Mutating a nanobody against a Tepidibacillus phosphohydrolase

The nanobody covers a compact patch near the start of a phosphohydrolase chain from Tepidibacillus: the end of one helix, a short loop and the beginning of the next helix. The patch mixes hydrophobic side chains with polar and charged ones.

Target sequence: MIEKAVAELKQYFILDEKRVAYGLKVLQHAEEIAEQEQIQDEKMKQVIALTSLFSHIGIQEAEKKYRSTGGKYQELEGPPIAKEILERSGVEQDVIDRTLYIIGHQYTFNKIDGIDFQIIWEAKLLVNLEEKNLYHDPQHYPDMDRIFSTQAGKEKLKKLFNIN

Starting nanobody: QVKLEESGGGLVQAGGSLRLSCAASGRTDSILTMGWFRQTPGKERELVAAISWNSSRTHYADSVKGRFTISRDNAKSTVYLQMNSLKPEDTAVYYCAAWAVGSPDLYWGPGTQVTVSS

Computed backbone of the complex, before any changes:
């Protein structure tokens, strides 16, 4: 399942390594958080994995249509692309529907409605903090800590900011 | 394990045409996407054209759109870049690249020089 999804991303992003690498970084954080939070449900694990990998799937269309990779544009463009790929890949419809919901709201904090979505939210924040080097400024930590709610995610955030 | 080898480069006058070929060997059944990058001295490599191995998706840089055509022959594990209406700005080393299942990095060919004289 995961290898097939990564292959679909490589075919979609067409040699744009950083876009596939982003999804893989989110996946690594999300699976680590899910493991430490003891997520056992297989469908929820699938949602977490697929949402991580496809979270950025709308970024090229957003850039093309709006000259912006802004969150609202990615929320708009991502779900139709992920839907097409996931439906032809044999993924169960309830897993697809949940994945598309999260992708379509992934920058909208008040739409977080479950532990699967919360894990994605936290994983994406960790990747963004790492890539933008925002962890060097401790003034950001209190704001980030307030929006992390999993114990595993808070521990990863503390390590990133080098806080005990 | 994918090996790539380019051919077809050379010297051509502006307005002319060249056809590059890139043959893949080794585990070619794992190839997902192939394409062409180019590099001039002092600049980073830039993507020129790419093609998906299992779909009709192609991509072209704006600077070559309408002049270059990428194609593939899956049976020969080969991609081609037809370069028409060549300009001096197209002068570069052209590298074939491939992305395969299970590999985090691209595979690269050794490159072929294309020189377009005015």
């Amino acid at each position: 399942m995961i290898e097939k999804a990564v292959a679909e991303l490589k075919q979609y992003f067409i040699l744009d390594e950083k876009r596939v690498a982003y999804g893989l970084k989110v996946l690594q954080h999300a699976e680590e958080i899910a493991e430490q939070e003891q997520i056992q449900d297989e469908k929820m694990k699938q949602v977490i994995a697929l949402t991580s990998l496809f979270s950025h799937i709308g970024i090229q269309e957003a850039e093309k249509k709006y000259r912006s990779t802004g969150g609202k544009y990615q929320e708009l463009e991502g779900p139709p692309i992920a839907k097409e790929i996931l439906e032809r890949s044999g993924v169960e419809q309830d897993v697809i529907d949940r994945t598309l919901y999260i992708i379509g709201h992934q920058y909208t904090f008040n739409k977080i409605d479950g532990i699967d979505f919360q894990i994605i939210w936290e994983a994406k924040l960790l990747v963004n903090l790492e890539e933008k080097n925002l962890y060097h400024d401790p003034q950001h930590y209190p704001d980030m800590d307030r929006i992390f709610s999993t114990q595993a995610g808070k521990e990863k955030l503390k390590k990133l900011f080098n806080i005990n | 394990q994918v090996k790539l080898e380019e051919s077809g480069g050379g010297l051509v006058q502006a307005g002319g045409s060249l056809r590059l070929s890139c043959a893949a060997s080794g585990r070619t059944d794992s190839i997902l996407t192939m394409g062409w990058f180019r590099q001039t001295p002092g600049k980073e490599r830039e993507l020129v054209a790419a093609i998906s191995w299992n779909s009709s998706r192609t991509h072209y840089a704006d600077s070559v759109k309408g002049r270059f055509t990428i194609s593939r022959d899956n049976a020969k594990s080969t991609v081609y870049l037809q370069m028409n209406s060549l300009k001096p700005e197209d002068t570069a080393v052209y590298y074939c690249a491939a992305w395969a299942v299970g590999s985090p990095d691209l595979y690269w060919g050794p490159g072929t020089q294309v020189t377009v004289s005015s």

Residues are numbered sequentially along each chain, not by an antibody scheme. On the target, A7, K10, Q11 and Y12 lie in the first helix, F13, I14, L15 and D16 in the loop, and E17, V20 and L24 in the second helix. All structures, and all verdicts on binding, are computed rather than measured. Each design is made from the best one so far, called the working design.

The first design combines T33→Y in CDR1 with N54→Q in CDR2, and the model suggests that the pair lowers affinity. The binder's T33 hydrogen-bonds to the backbone of target K10 and rests against I14 and L15, while its N54 only grazes target Q11. The variant cannot be placed reliably, so its contacts are unknown. Tyrosine may be too bulky at position 33, but the two mutations cannot be separated. Neither is kept.

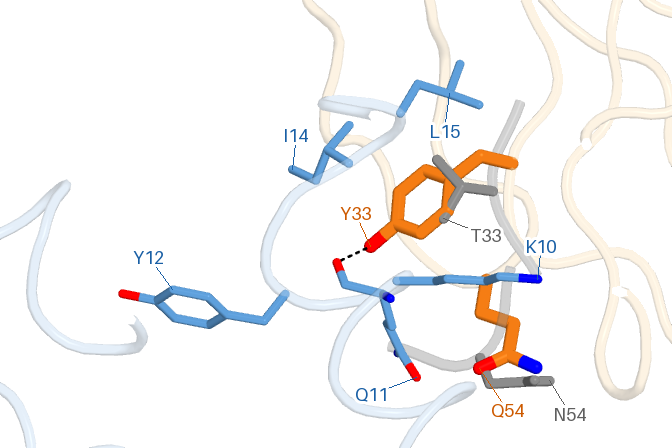
T33→Y and N54→Q near target K10, Q11, I14 and L15, with old side chains in gray, new ones in orange and target residues in blue. Dashes in these pictures mark polar contacts in a single prediction; the description keeps to bonds found in a majority of the models.

Versus the working design, N54→S with W99→L in CDR3 binds worse in the model. The binder's W99 lies across target K10, L15, D16, E17 and V20, and the variant has no dependable docking position. Losing that broad ring seems a likelier cause than altering the peripheral N54, though neither change is tested alone here. The starting design stays.

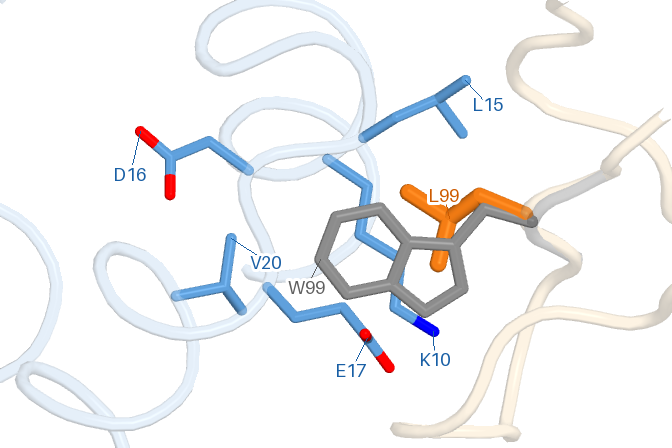
W99→L, overlaid on the earlier pose, with target K10, L15, D16, E17 and V20.

G35→L in CDR1 is predicted to reduce affinity, and is set aside. The glycine just brushes target L15, and the leucine version yields no trustworthy complex. Although leucine suits a hydrophobic neighbor chemically, there may be no room for it where glycine has only a hydrogen.

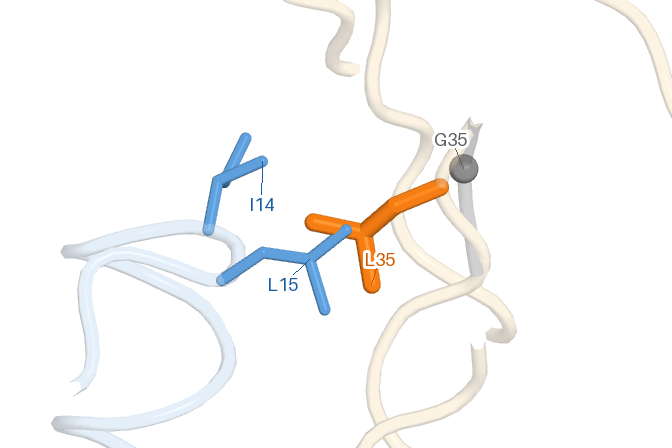
G35→L, overlaid on the earlier pose, beside target I14 and L15.

A design with W99→F and D105→G, both in CDR3, is set against the working design, and its predicted binding is superior. Phenylalanine keeps the tryptophan's contacts with target K10, L15, E17 and V20, though not D16, and the binder's L106 now reaches target L15. D105 holds a negative charge near target E17, whereas glycine is neutral and hardly meets it. Relief of that repulsion, a better-fitting ring, or both could explain the gain. Both mutations are carried forward.

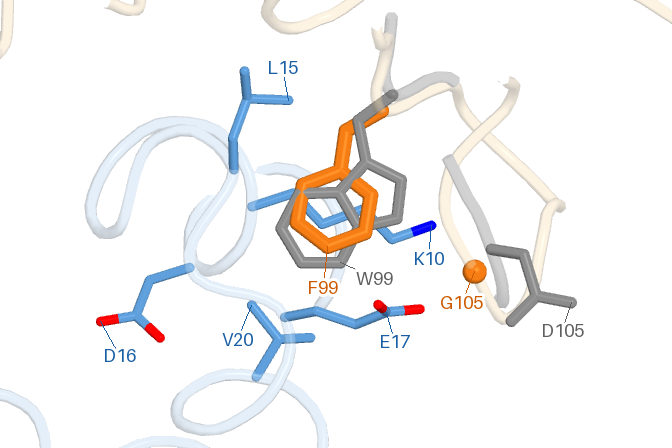
W99→F and D105→G with target K10, L15, D16, E17 and V20.

The model suggests that F99→L alone leaves affinity far lower than before. The ring spans target K10, L15, E17 and V20, and with leucine the nanobody finds no convincing placement. Hydrophobicity alone therefore seems insufficient, and the site probably needs a flat aromatic face. F99 stays.

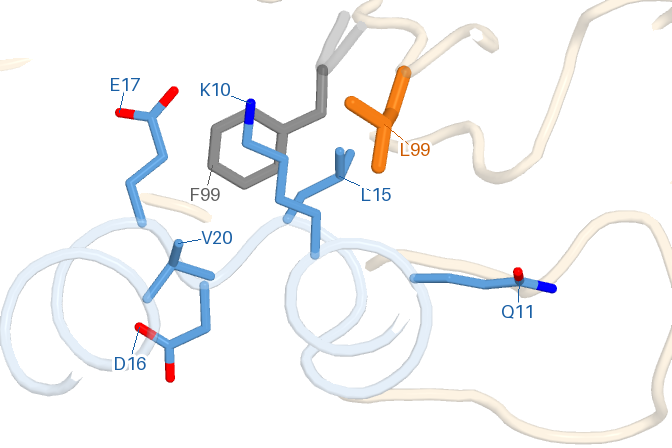
F99→L among target K10, L15, E17 and V20.

Against the working design, the CDR3 pair V101→R and S103→Q is expected to bind better. V101 has no steady contact, while arginine lightly touches target A7 and K10. Position 103 hydrogen-bonds to target K10 through its own backbone both before and after, and the binder's R57 stops leaning on target I14. These contacts do not explain the improvement. Both mutations join the working design.

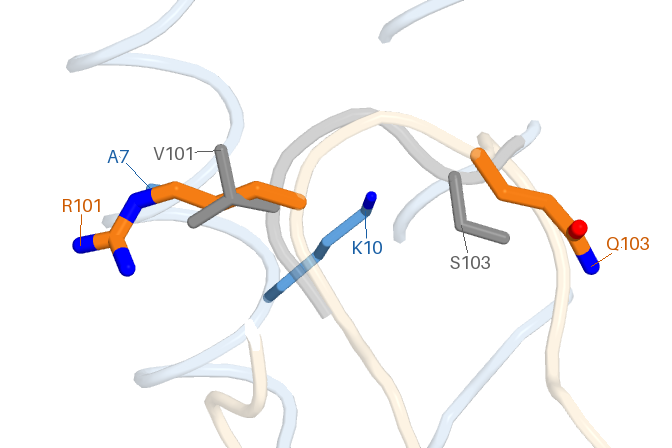
V101→R and S103→Q beside target A7 and K10.

S52→Y in CDR2 is predicted to enhance affinity greatly. Serine scarcely reaches target I14, but tyrosine lies against both Q11 and I14 and hydrogen-bonds to the Q11 backbone. Its ring can cover nonpolar surface while its hydroxyl offers a polar partner. That apparently outweighs two losses: binder T33 no longer rests on target L15, and binder R57 gives up its hydrogen bond to the backbone of target Y12. Y52 is kept.

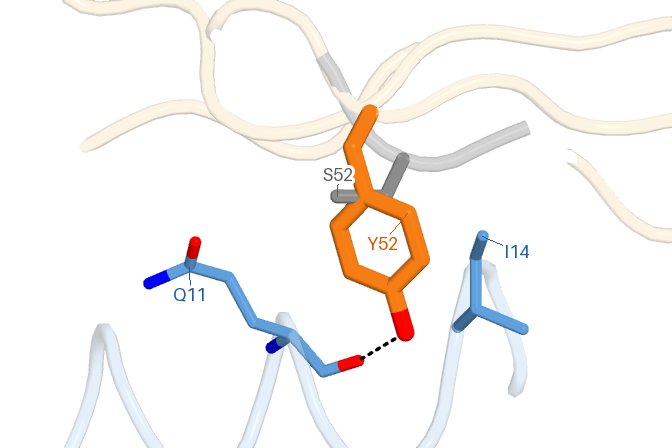
S52→Y with target Q11 and I14.

When Y52→L with F99→E is set against the working design, its computed binding is far inferior. The pair removes the tyrosine from target Q11 and I14 and the phenylalanine from the middle of the patch, and no reliable complex emerges. Glutamate would also bring a negative charge toward target D16 and E17. Either mutation could be responsible, and both are dropped.

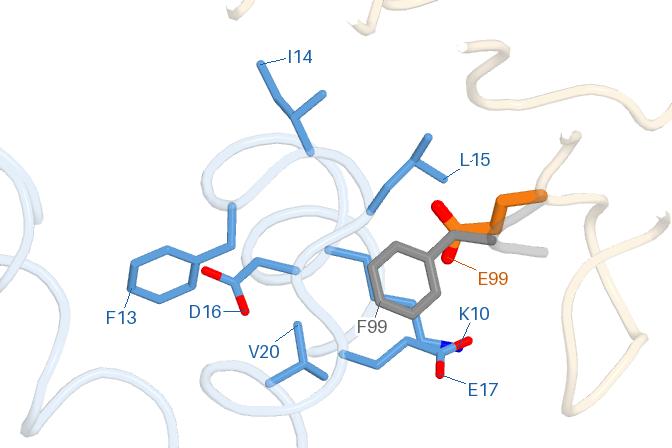
F99→E among target K10, L15, D16, E17 and V20.

The model suggests that P104→D and L106→N, both in CDR3, leave affinity much lower. P104 skims target K10, V20 and L24, while L106 sits against target L15 and E17 and bonds to E17 through its own backbone. The new contacts are uncertain. Losing proline may loosen the loop, and asparagine would probably cover L15 poorly. The working design is unchanged.

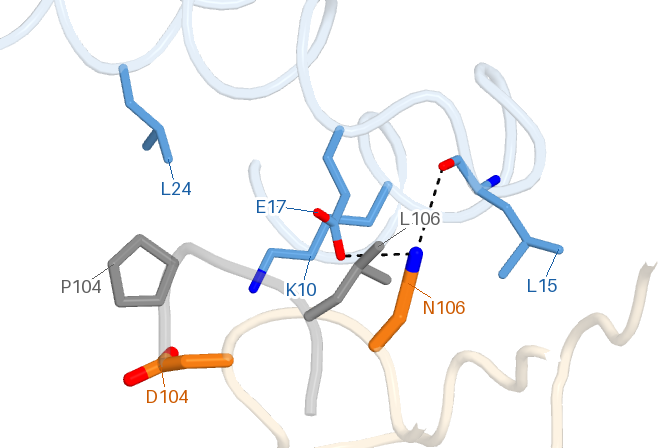
P104→D and L106→N near target K10, L15, E17 and L24.

Versus the working design, T33→N binds better in the model. By this stage the threonine only rests against target I14. Asparagine keeps that contact and hydrogen-bonds to target Q11 and the K10 backbone, while the binder's F99 gains contact with I14. A compact amide, able to donate and accept hydrogen bonds, seems well matched to this helix end. N33 is carried forward.

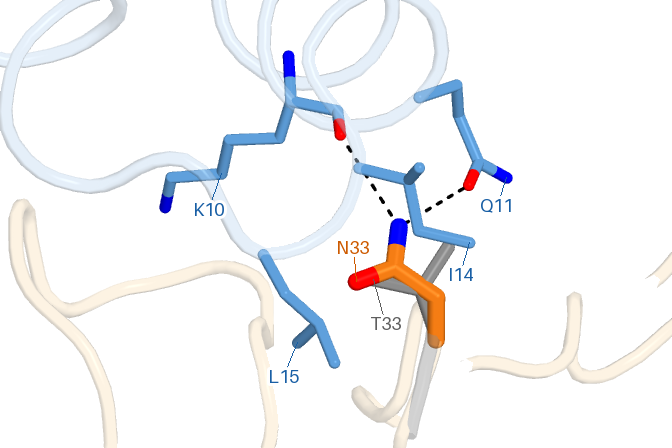
T33→N with target K10, Q11, I14 and L15.

N33→D together with F99→L is predicted to reduce affinity sharply, and the pair is discarded. No clear binding mode remains. Aspartate has asparagine's shape but lacks the donor that probably serves the backbone of target K10. However, F99→L is already costly alone, so the aspartate's share is unknown.

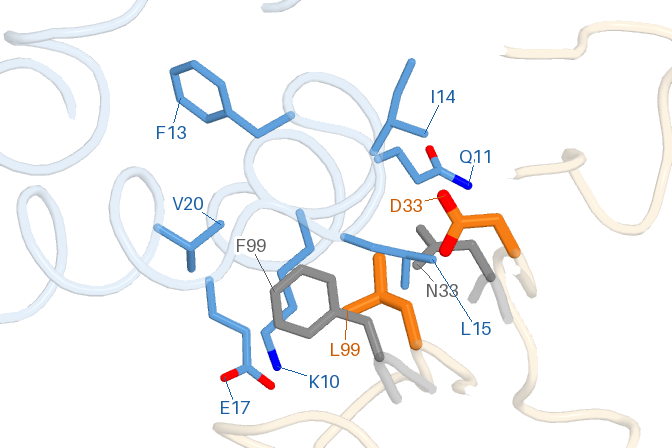
N33→D and F99→L with target K10, Q11, I14, L15, E17 and V20.

The design carrying G35→Y and F99→Q is compared with the working design, and its modelled binding is far inferior. Its position on the target is unresolved. Tyrosine may crowd the space beside target L15, while glutamine replaces a ring that touches I14, L15 and V20 with a flexible polar chain. Neither is adopted.

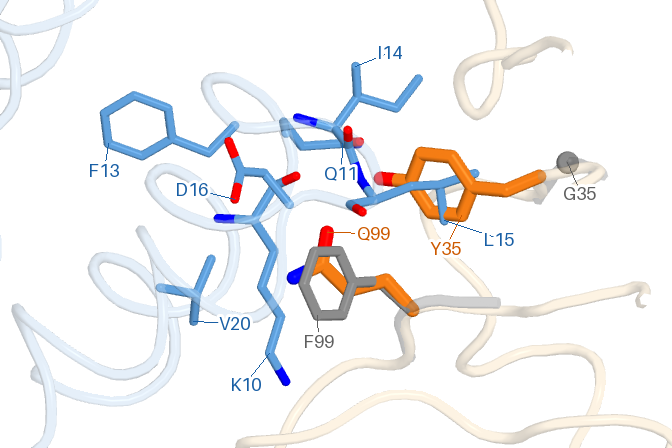
G35→Y and F99→Q, overlaid on the earlier pose, with target K10, I14, L15 and V20.

The model suggests that G35→D leaves affinity far lower, so glycine stays. The variant cannot be docked with confidence, but burying a charge beside target L15 would be unfavorable. Since leucine also fares poorly here, lack of space is a plausible common cause.

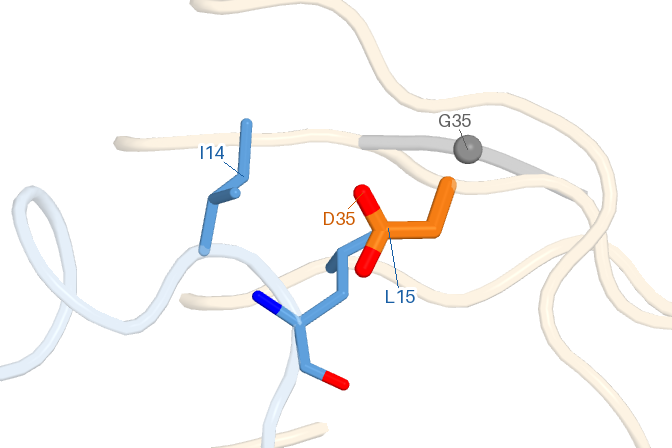
G35→D, overlaid on the earlier pose, near target I14 and L15.

Relative to the working design, A97→M in CDR3 is expected to bind much worse, and is not kept. Like the binder's G35, A97 makes only glancing contact with target L15, and enlarging it leaves no credible placement. A light contact may thus mark a tight space with no cavity to fill.

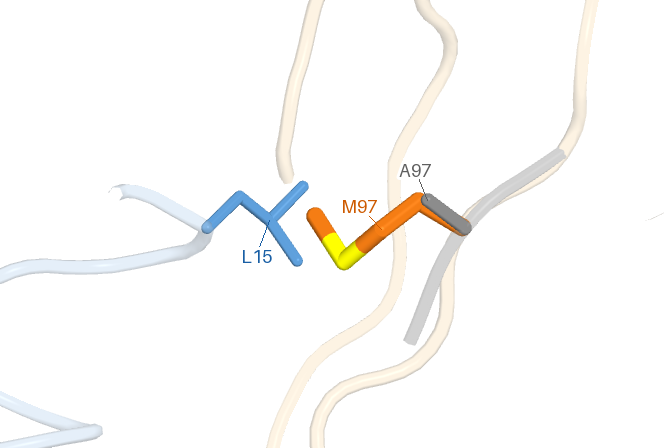
A97→M, overlaid on the earlier pose, next to target L15.

F99→L combined with L106→N is predicted to reduce affinity greatly. Both original side chains press against target L15 and E17, and the variant's contacts cannot be established. The pair probably strips much of the cover from L15, although the cost of L106→N is never isolated. Both are rejected.

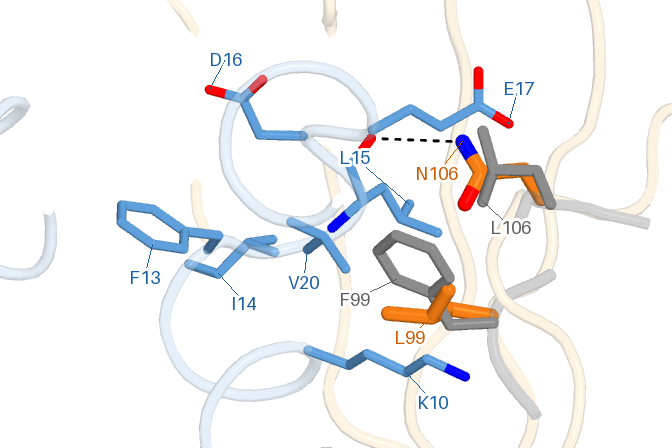
F99→L and L106→N with target K10, I14, L15, E17 and V20.

The best design overall carries T33→N, S52→Y, W99→F, V101→R, S103→Q and D105→G. It is predicted to bind far better than the starting nanobody, and its interface is modelled with confidence.

Final nanobody: QVKLEESGGGLVQAGGSLRLSCAASGRTDSILNMGWFRQTPGKERELVAAIYWNSSRTHYADSVKGRFTISRDNAKSTVYLQMNSLKPEDTAVYYCAAFARGQPGLYWGPGTQVTVSS

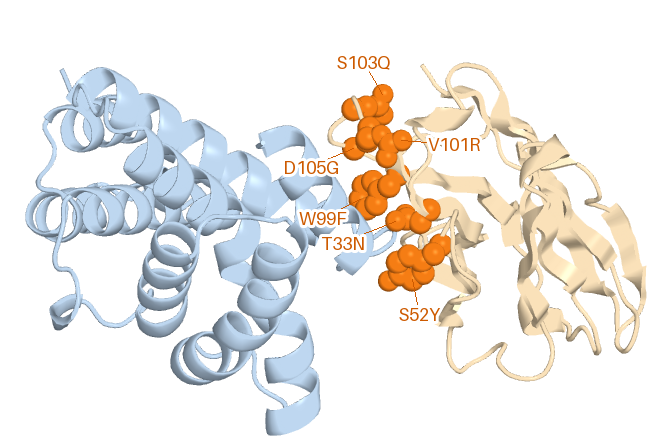
The whole final complex, with the target in pale blue, the binder in pale orange and side chains that differ from the start as orange spheres.

Against this target, the predictions favor a binder that surrounds the loop's I14 and L15 with nonpolar surface and hydrogen-bonds to the neighboring K10 and Q11. On the binder, that means an aromatic ring at 99, tyrosine at 52 and a small neutral amide at 33. Its F37, L47, A50 and L106 help enclose target L15, its H59 meets target I14, and its L32 rests on the first helix. The binder's backbone also contributes, bonding to target K10 at positions 100 and 103 and to target E17 at 106.

The predictions disfavor enlarging the binder's G35 or A97, or replacing the ring at 99 with a nonaromatic side chain. More tentatively, because the evidence comes from paired mutations, they favor keeping P104 and L106 and avoiding acidic side chains near target D16 and E17.